Substitutions in a minibinder against a Sphingomonas response regulator

The target was a response regulator from Sphingomonas, possibly a single domain of the protein, with this sequence: MATAKLLIVDDNAIVRQMIACLARELGMSVIEAASVDAARAWLAGGDVDVLLCDDDLGAGLSGVEFIVSDTMQMPATIVLMSGNPKPNGLQEGIRYLCKPFTIRQLEIELLPYPSRSDSAPGIPKSVMI

The site combined a largely hydrophobic helical surface with neighbouring loops. The starting design was an 80-residue helical minibinder: SEEEFKKLMKEFLNSEFSEEEVKNPKLLREKLTKFAKKMAVFFKKYLGGKASEEEIKRFMRWFVVQFKSLIEYRAEKRKQ

This is the structural model for those sequences.
Amino acid sequence: MATAKLLIVDDNAIVRQMIACLARELGMSVIEAASVDAARAWLAGGDVDVLLCDDDLGAGLSGVEFIVSDTMQMPATIVLMSGNPKPNGLQEGIRYLCKPFTIRQLEIELLPYPSRSDSAPGIPKSVMI
Amino acid sequence: SEEEFKKLMKEFLNSEFSEEEVKNPKLLREKLTKFAKKMAVFFKKYLGGKASEEEIKRFMRWFVVQFKSLIEYRAEKRKQ
């Protein structure tokens, strides 16, 4: 049984750890990065299924700038999060979460299929065909 | 410190929420607010000890929203 691997990129350790708790509750394997450089190292390993990246990364590149600069290394599922409403010009193919979000909102954006049952993470969810 | 935050988060995640607390939105929010206040201490330290009253209020709202949803999610799973 393959556990989805999530890379969370957020320079705020408190917020990052709060979000990691939710993702682990969903049954994901969570890797945390506090910087773009750390995130790039994890992505180069090719073992990340989902990227969840804060747009506010402090000094240097924003989350969206990081994502568009490194497109060849990005996983198939990319989620940008911020405390702001979704920007109108967000690049197609990038999912969005506005903080604060619920565990169900997180599940919808991180996983390929929405679930109508509250099955444990790692068990096949209902599929939309 | 980050280690102290991790310890407090584990304490929260292992906390028992009674059926009355989960079913009563006021009681659930009150208990979560108590934990949010404890967590806000570490959030303030992360911002250099000078977090504004508004920043602390936003953090507490974030905590309550996210973890209310977690407690409700766990309660739904226990019924299955």
């Amino acid at each position: 049984m393959a556990t989805a691997k999530l890379l969370i990129v957020d320079d705020n350790a408190i917020v990052r750890q709060m979000i990691a708790c939710l993702a682990r509750e969903l049954g994901m394997s969570v890797i945390e990065a506090a910087s773009v450089d750390a995130a790039r190292a994890w992505l180069a390993g090719g073992d990340v299924d989902v990227l969840l990246c804060d747009d506010d990364l402090g000094a240097g590149l924003s989350g969206v700038e990081f994502i568009v600069s490194d497109t060849m290394q990005m996983p198939a599922t990319i989620v940008l999060m911020s405390g702001n409403p979704k920007p109108n010009g967000l690049q197609e193919g990038i999912r969005y979460l506005c903080k604060p979000f619920t565990i169900r909102q997180l599940e919808i954006e991180l996983l390929p299929y929405p679930s109508r049952s509250d099955s444990a993470p790692g068990i096949p969810k209902s599929v939309m065909i | 410190s980050e280690e102290e935050f991790k310890k407090l988060m584990k304490e929260f995640l292992n906390s028992e929420f009674s059926e009355e607390e989960v079913k009563n939105p006021k009681l659930l929010r009150e208990k979560l607010t108590k934990f949010a206040k404890k967590m806000a201490v570490f959030f303030k330290k992360y911002l250099g000890g000078k977090a504004s009253e508004e920043e602390i209020k936003r953090f507490m709202r974030w905590f309550v929203v996210q973890f209310k949803s977690l407690i409700e999610y766990r309660a739904e799973k226990r019924k299955q």

All structures and outcomes described here were computed, and none was measured.

Initially, the binder's first helix lay against target Ile14, Gln17 and Cys21, and its third helix reached the loop at target Asp11 and Asn12. Its fourth helix covered target Met18, Leu22 and Glu25 and the stretch from Lys99 to Ile103. Each trial modified the best binder so far, called the reference, and was compared with it.

Trial 1 evaluated arginine 74 to tryptophan, and the result was predicted to be a far looser binder than the reference. Arg74, on the fourth helix, had formed a salt bridge with target Glu25. Tryptophan is bulky and uncharged, so losing that pairing was a plausible cause, although the variant could not be placed reliably on the target.

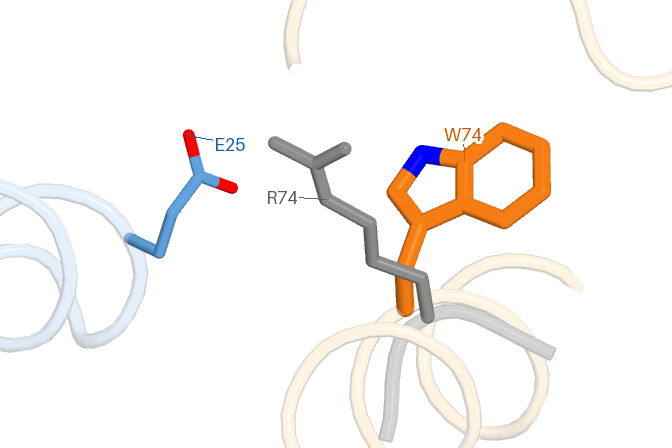
Arginine 74 to tryptophan beside target Glu25, with the old side chain in gray, the new one in orange and target residues in blue. Each close-up shows one of several predicted models, with close polar atoms joined by dashes; some don't hold up in repeat predictions, and the text doesn't count them.

In trial 2, with glutamine 66 to arginine, predicted binding deteriorated sharply. Gln66, on the fourth helix, had rested against target Leu22, and the variant had no dependable bound arrangement. A longer, charged side chain may have been hard to accommodate beside this hydrophobic surface.

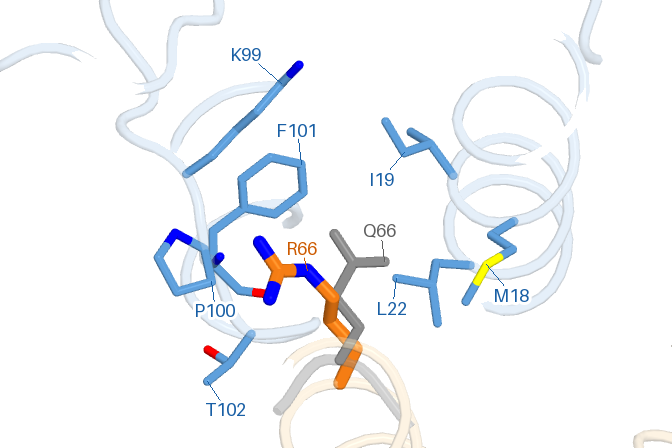
Glutamine 66 to arginine among target Met18, Ile19, Leu22 and Lys99 to Thr102.

Phenylalanine 5 to leucine, leucine 13 to serine and tyrosine 46 to phenylalanine together weakened predicted binding in trial 3. On the first helix, Leu5 kept contact with target Ile14 and Gln17 and added Ala13, but Ser13 only grazed target Cys21. On the third helix, Phe46 still met target Ile14 but lost Asn12 and, lacking a hydroxyl, the hydrogen bond to the Asp11 backbone. Binder Glu2 and Lys6 also let go of target Gln17, while binder Met9 gained contact with it. The missing hydrogen bond or reduced cover of Cys21 could have contributed, but neither was isolated.

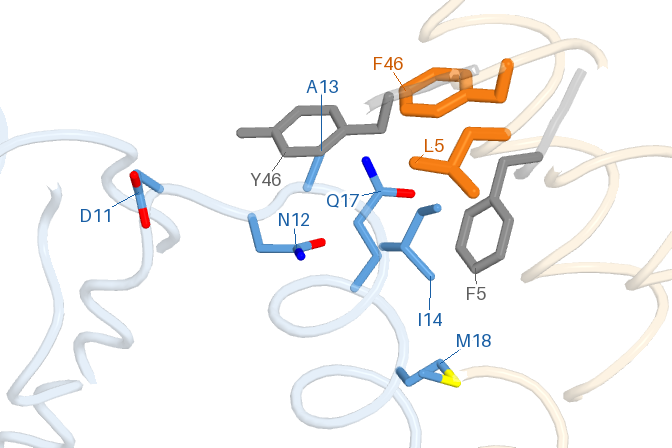
Phenylalanine 5 to leucine and tyrosine 46 to phenylalanine, with target Asp11 to Ile14, Gln17 and Met18.

Trial 4 tested tyrosine 46 to glutamate, arginine 58 to lysine and alanine 75 to glycine, giving a binder modelled as about as tight as the reference. Glu46 stayed against target Asn12 and Ile14 and hydrogen-bonded to the backbone of Ala13 instead of Asp11, so one backbone bond may have stood in for the other. Binder positions 58 and 75 had no persistent target contact before or after. The starting design remained the reference.

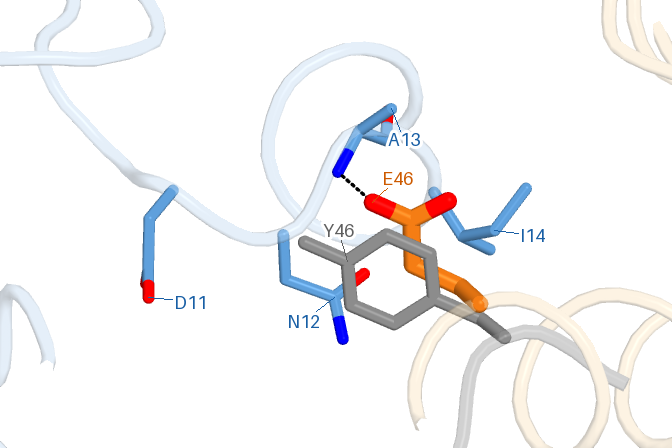
Tyrosine 46 to glutamate beside target Asp11, Asn12, Ala13 and Ile14.

With phenylalanine 67 to isoleucine, in trial 5, computed binding deteriorated greatly. The ring, on the fourth helix, had lain against target Met18 and Leu22, and no reliable complex emerged without it. Isoleucine is also hydrophobic, suggesting that its shorter reach or its branching near the backbone was the difficulty.

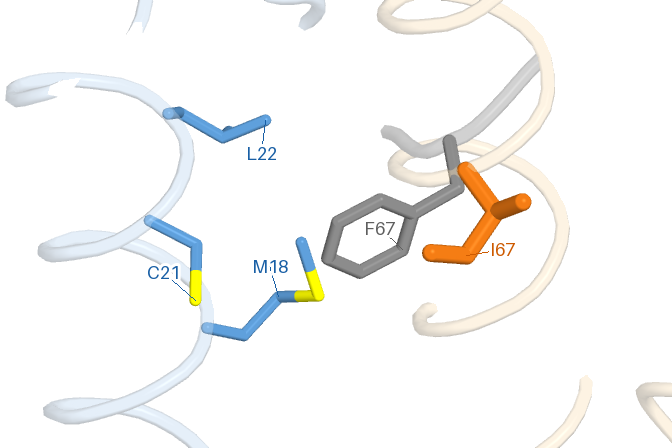
Phenylalanine 67 to isoleucine near target Met18, Cys21 and Leu22.

In trial 6, methionine 9 to valine, leucine 13 to valine and arginine 74 to valine greatly weakened predicted binding. Binder Met9 and Leu13 had covered target Cys21, and the variant's placement was uncertain. The shorter valines may have fallen short of that cysteine, but removing the charge that paired with target Glu25 was also a possible cause.

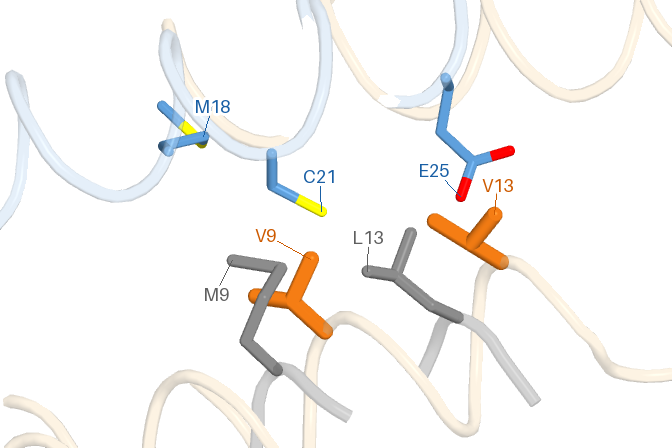
Methionine 9 to valine and leucine 13 to valine, with target Met18, Cys21 and Glu25.

Trial 7 examined glutamate 2 to threonine, leucine 13 to phenylalanine and arginine 74 to tyrosine, yielding a binder expected to be much looser. The original residues had engaged target Gln17, Cys21 and Glu25 respectively, and new contacts could not be assigned with confidence. The result again fitted a need for Arg74, although the accompanying substitutions may have contributed.

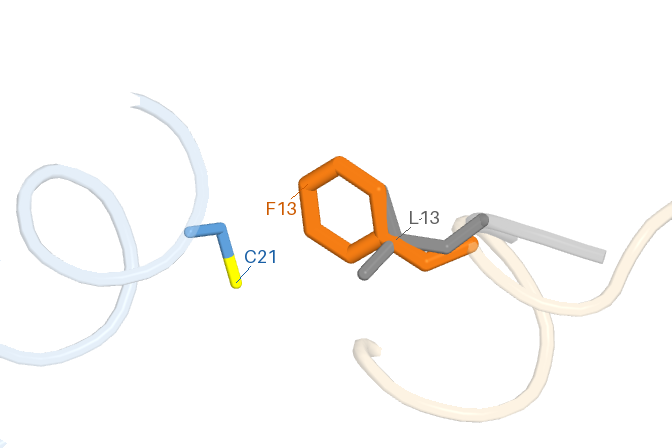
Leucine 13 to phenylalanine near target Cys21, with the variant superimposed on the earlier design's pose.

For glutamine 66 to alanine, in trial 8, predicted binding persisted essentially unchanged. Ala66 still touched target Leu22. Binder Trp62 gained packing and a backbone hydrogen bond with target Phe101, while binder Phe59, Val65 and Phe67 lost contact with target Met18, Pro100 and Leu22 respectively. The glutamine amide thus seemed dispensable, which pointed to arginine's size or charge as the problem in trial 2.

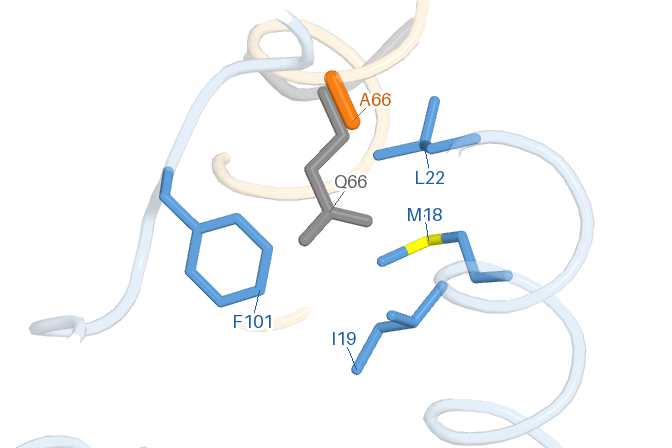
Glutamine 66 to alanine among target Met18, Ile19, Leu22 and Phe101.

Lysine 6 to aspartate left modelled binding about the same in trial 9. Lys6, on the first helix, had leaned on target Gln17, which the shorter aspartate scarcely reached. Neither that contact nor the positive charge appeared important. The reference was still the starting design.

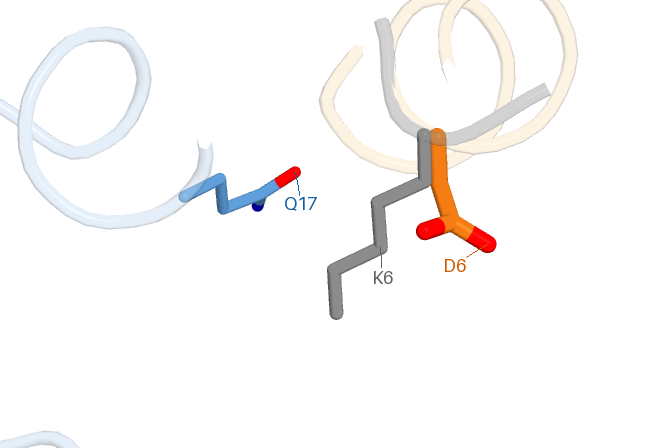
Lysine 6 to aspartate beside target Gln17.

Trial 10 evaluated lysine 45 to glutamate, tryptophan 62 to glutamine and tyrosine 73 to arginine, and the result was predicted to be a tighter binder. Tyr73, on the fourth helix, had contacted target Glu25, Leu26 and Ile103, whereas Arg73 kept Ile103 and formed a salt bridge with target Glu107. Gln62 retained the tryptophan's contact with target Pro100 but gave up Val15 and Lys99, and nearby binder Val65 gained target Phe101 and Thr102. Position 45 made no lasting contact in either form. The new charge pair or a closer fit against the loop may have helped, but the effects were not separated. All three substitutions entered the reference.

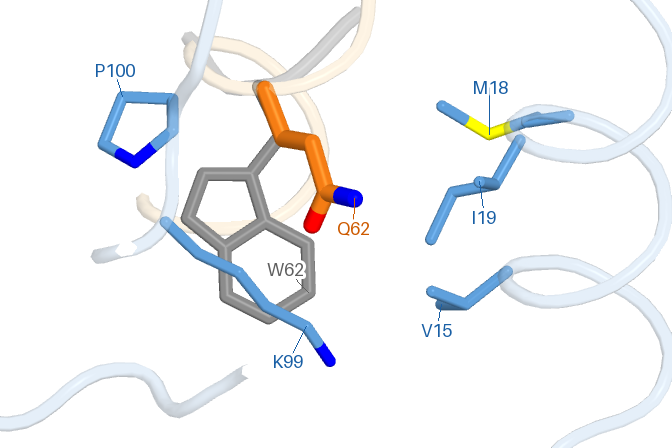
Tryptophan 62 to glutamine among target Val15, Met18, Ile19, Lys99 and Pro100.

In trial 11, with phenylalanine 67 to methionine, computed binding held about level with the new reference. Phe67 had pressed on target Met18 and Cys21, whereas Met67 only brushed Met18 and Leu22. Contacts appeared elsewhere, including a hydrogen bond from binder Gln66 to the target Phe101 backbone. Flexible, unbranched methionine may have allowed adjustments that isoleucine did not, although the two were tested in different references. Phe67 was retained.

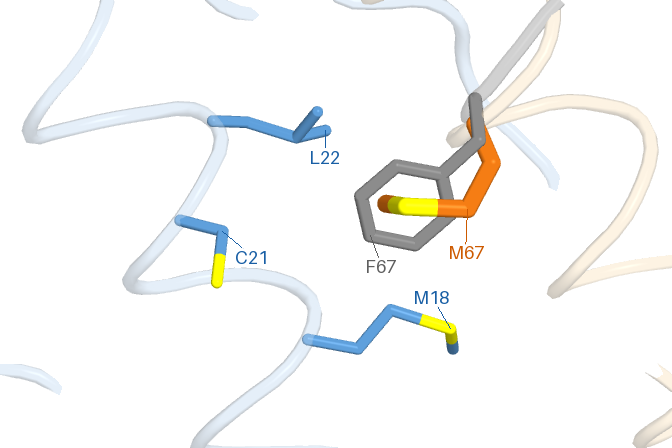
Phenylalanine 67 to methionine near target Met18, Cys21 and Leu22.

Phenylalanine 42 to tyrosine left predicted binding largely unchanged in trial 12. Phe42, on the third helix, had made glancing contact with target Ile14. Tyr42 made no consistent contact, and binder Phe43 met Ile14 instead. The added hydroxyl apparently offered nothing at this marginal position and was not kept.

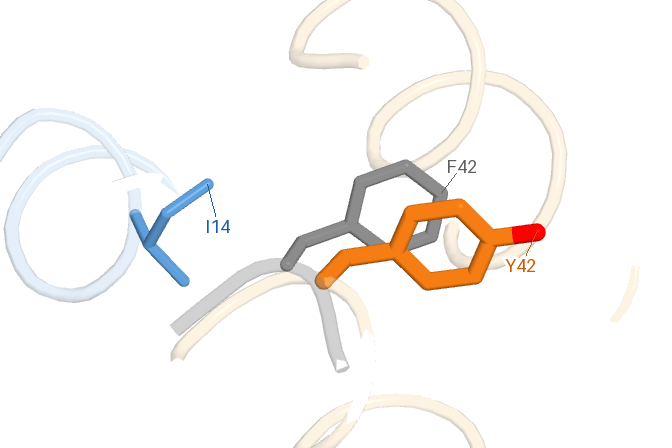
Phenylalanine 42 to tyrosine beside target Ile14.

Trial 13 tested methionine 39 to alanine, giving a binder modelled as tighter than the reference. Neither residue at this third-helix position was in sustained contact with the target, so direct contacts did not explain the gain. Elsewhere, binder Glu2, Phe5 and Phe59 gained packing against target Ala13, Met18 and Val15 respectively. The smaller side chain may have let the binder's helices settle differently against the site. Ala39 was carried forward.

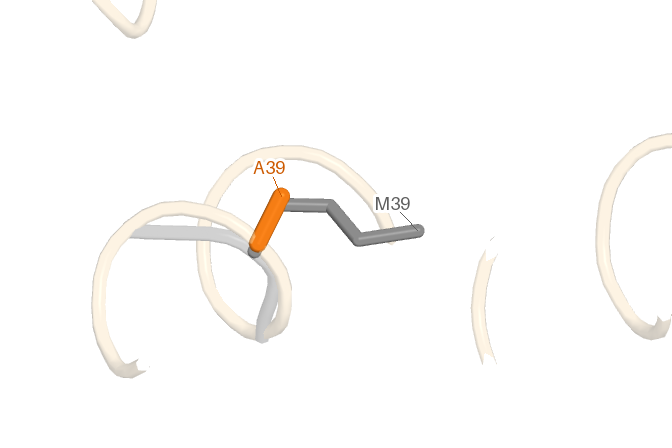
Methionine 39 to alanine, with no target residue close enough to be drawn.

With serine 1 to proline, in trial 14, expected binding stayed about the same. The terminal serine had no regular target contact, and proline only skimmed target Ile14. Binder Tyr46 gained a hydrogen bond to the target Ala13 backbone, and binder Gln62 reached target Met18, without evident benefit. The reference kept Ser1.

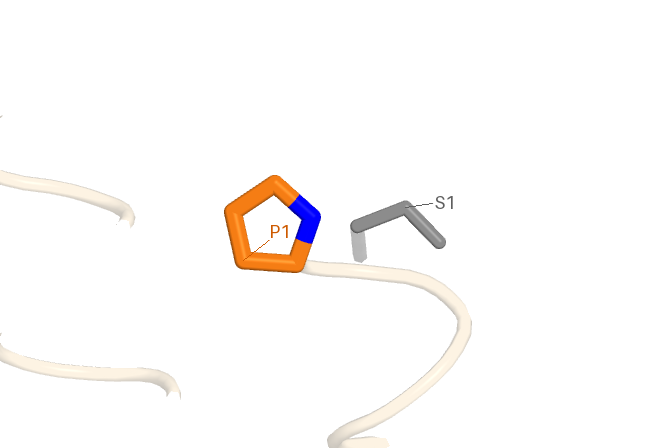
Serine 1 to proline, with no target residue near enough to appear.

In trial 15, glutamine 62 to tyrosine, phenylalanine 67 to methionine and leucine 70 to asparagine severely weakened predicted binding. The original fourth-helix residues had covered target Pro100, Met18, Cys21, Leu22 and Glu25, and the variant had no trustworthy placement. Methionine 67 alone had been tolerated, and position 62 had earlier held an aromatic residue. Polar Asn70 beside target Leu22 was therefore a reasonable suspect, though a combined effect remained possible.

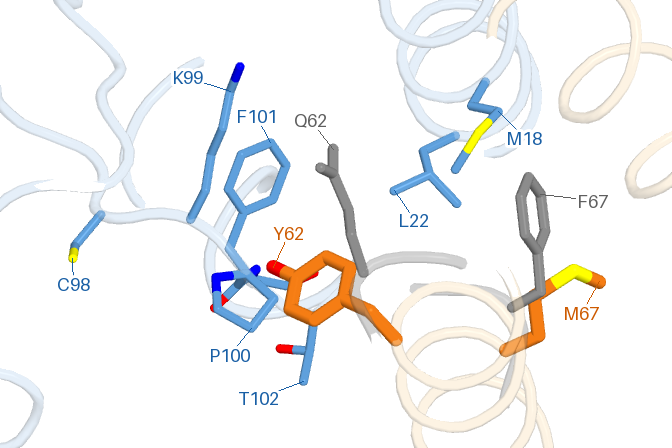
Glutamine 62 to tyrosine and phenylalanine 67 to methionine, overlaid on the earlier design's pose, with target Met18, Leu22 and Cys98 to Thr102.

Trial 16 examined lysine 7 to glutamate, tyrosine 46 to glutamate and arginine 73 to tyrosine, and the binder was predicted to be about as tight as the reference. Position 7 did not engage the target, and Glu46 again bonded to the backbone of target Ala13 in place of Asp11. Tyr73 gave up the salt bridge to target Glu107 but lay against Glu25, Leu26, Ile103 and Arg104, while binder Met9 lost target Cys21. Broader packing may have offset the lost charge pair, which cautioned against crediting Arg73 alone for trial 10. These substitutions were not adopted.

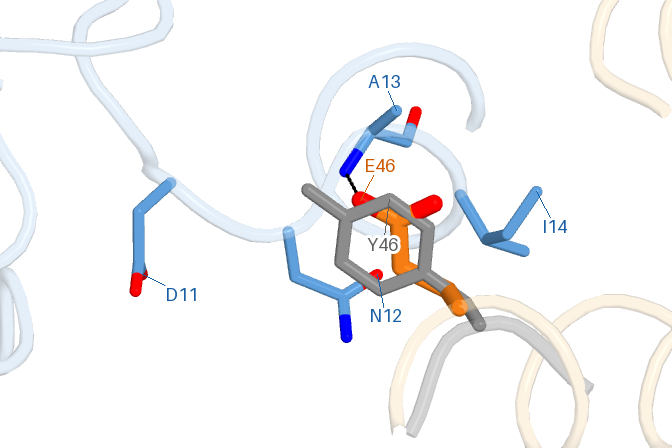
Tyrosine 46 to glutamate with target Asp11, Asn12, Ala13 and Ile14.

The best design overall came from trial 13 and carried methionine 39 to alanine, lysine 45 to glutamate, tryptophan 62 to glutamine and tyrosine 73 to arginine. It was predicted to bind far better than the starting design, with a confidently modelled interface. Its sequence was: SEEEFKKLMKEFLNSEFSEEEVKNPKLLREKLTKFAKKAAVFFKEYLGGKASEEEIKRFMRQFVVQFKSLIERRAEKRKQ

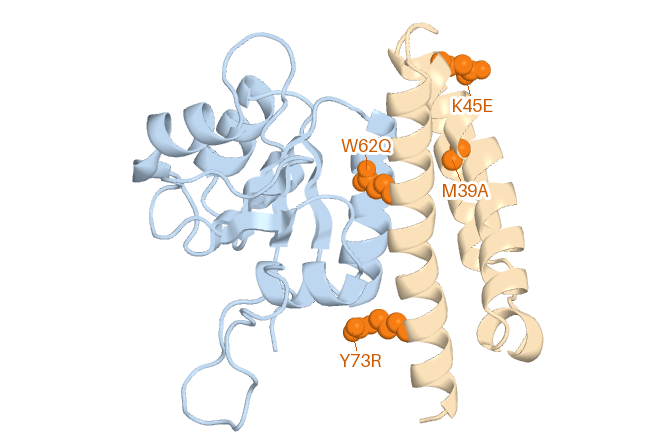
The whole final complex, with the target in pale blue, the binder in pale orange and side chains that differ from the start as orange spheres.

Taken together, the predictions favored hydrophobic cover of the target helix from Ile14 to Leu22, supplied by binder Phe5, Met9, Leu13, Phe59, Phe63, Phe67 and Leu70, although most of these were not tested individually. Around that patch, they favored arginine at position 74 opposite target Glu25, and a side chain at position 46, tyrosine or glutamate, able to hydrogen-bond to the target backbone. Binder Gln62, Val65 and Ser69 followed the target from Pro100 to Ile103, with Ser69 bonding to the backbone. Position 73 accommodated arginine or tyrosine, position 66 glutamine or alanine, and position 67 phenylalanine or methionine. Away from direct contact, alanine was preferred to methionine at position 39. The predictions argued against replacing Arg74 with an uncharged residue, against arginine at 66 and against isoleucine at 67. Less certainly, because the substitutions came in groups, they also disfavored replacing Leu13, shortening Met9 or making Leu70 polar.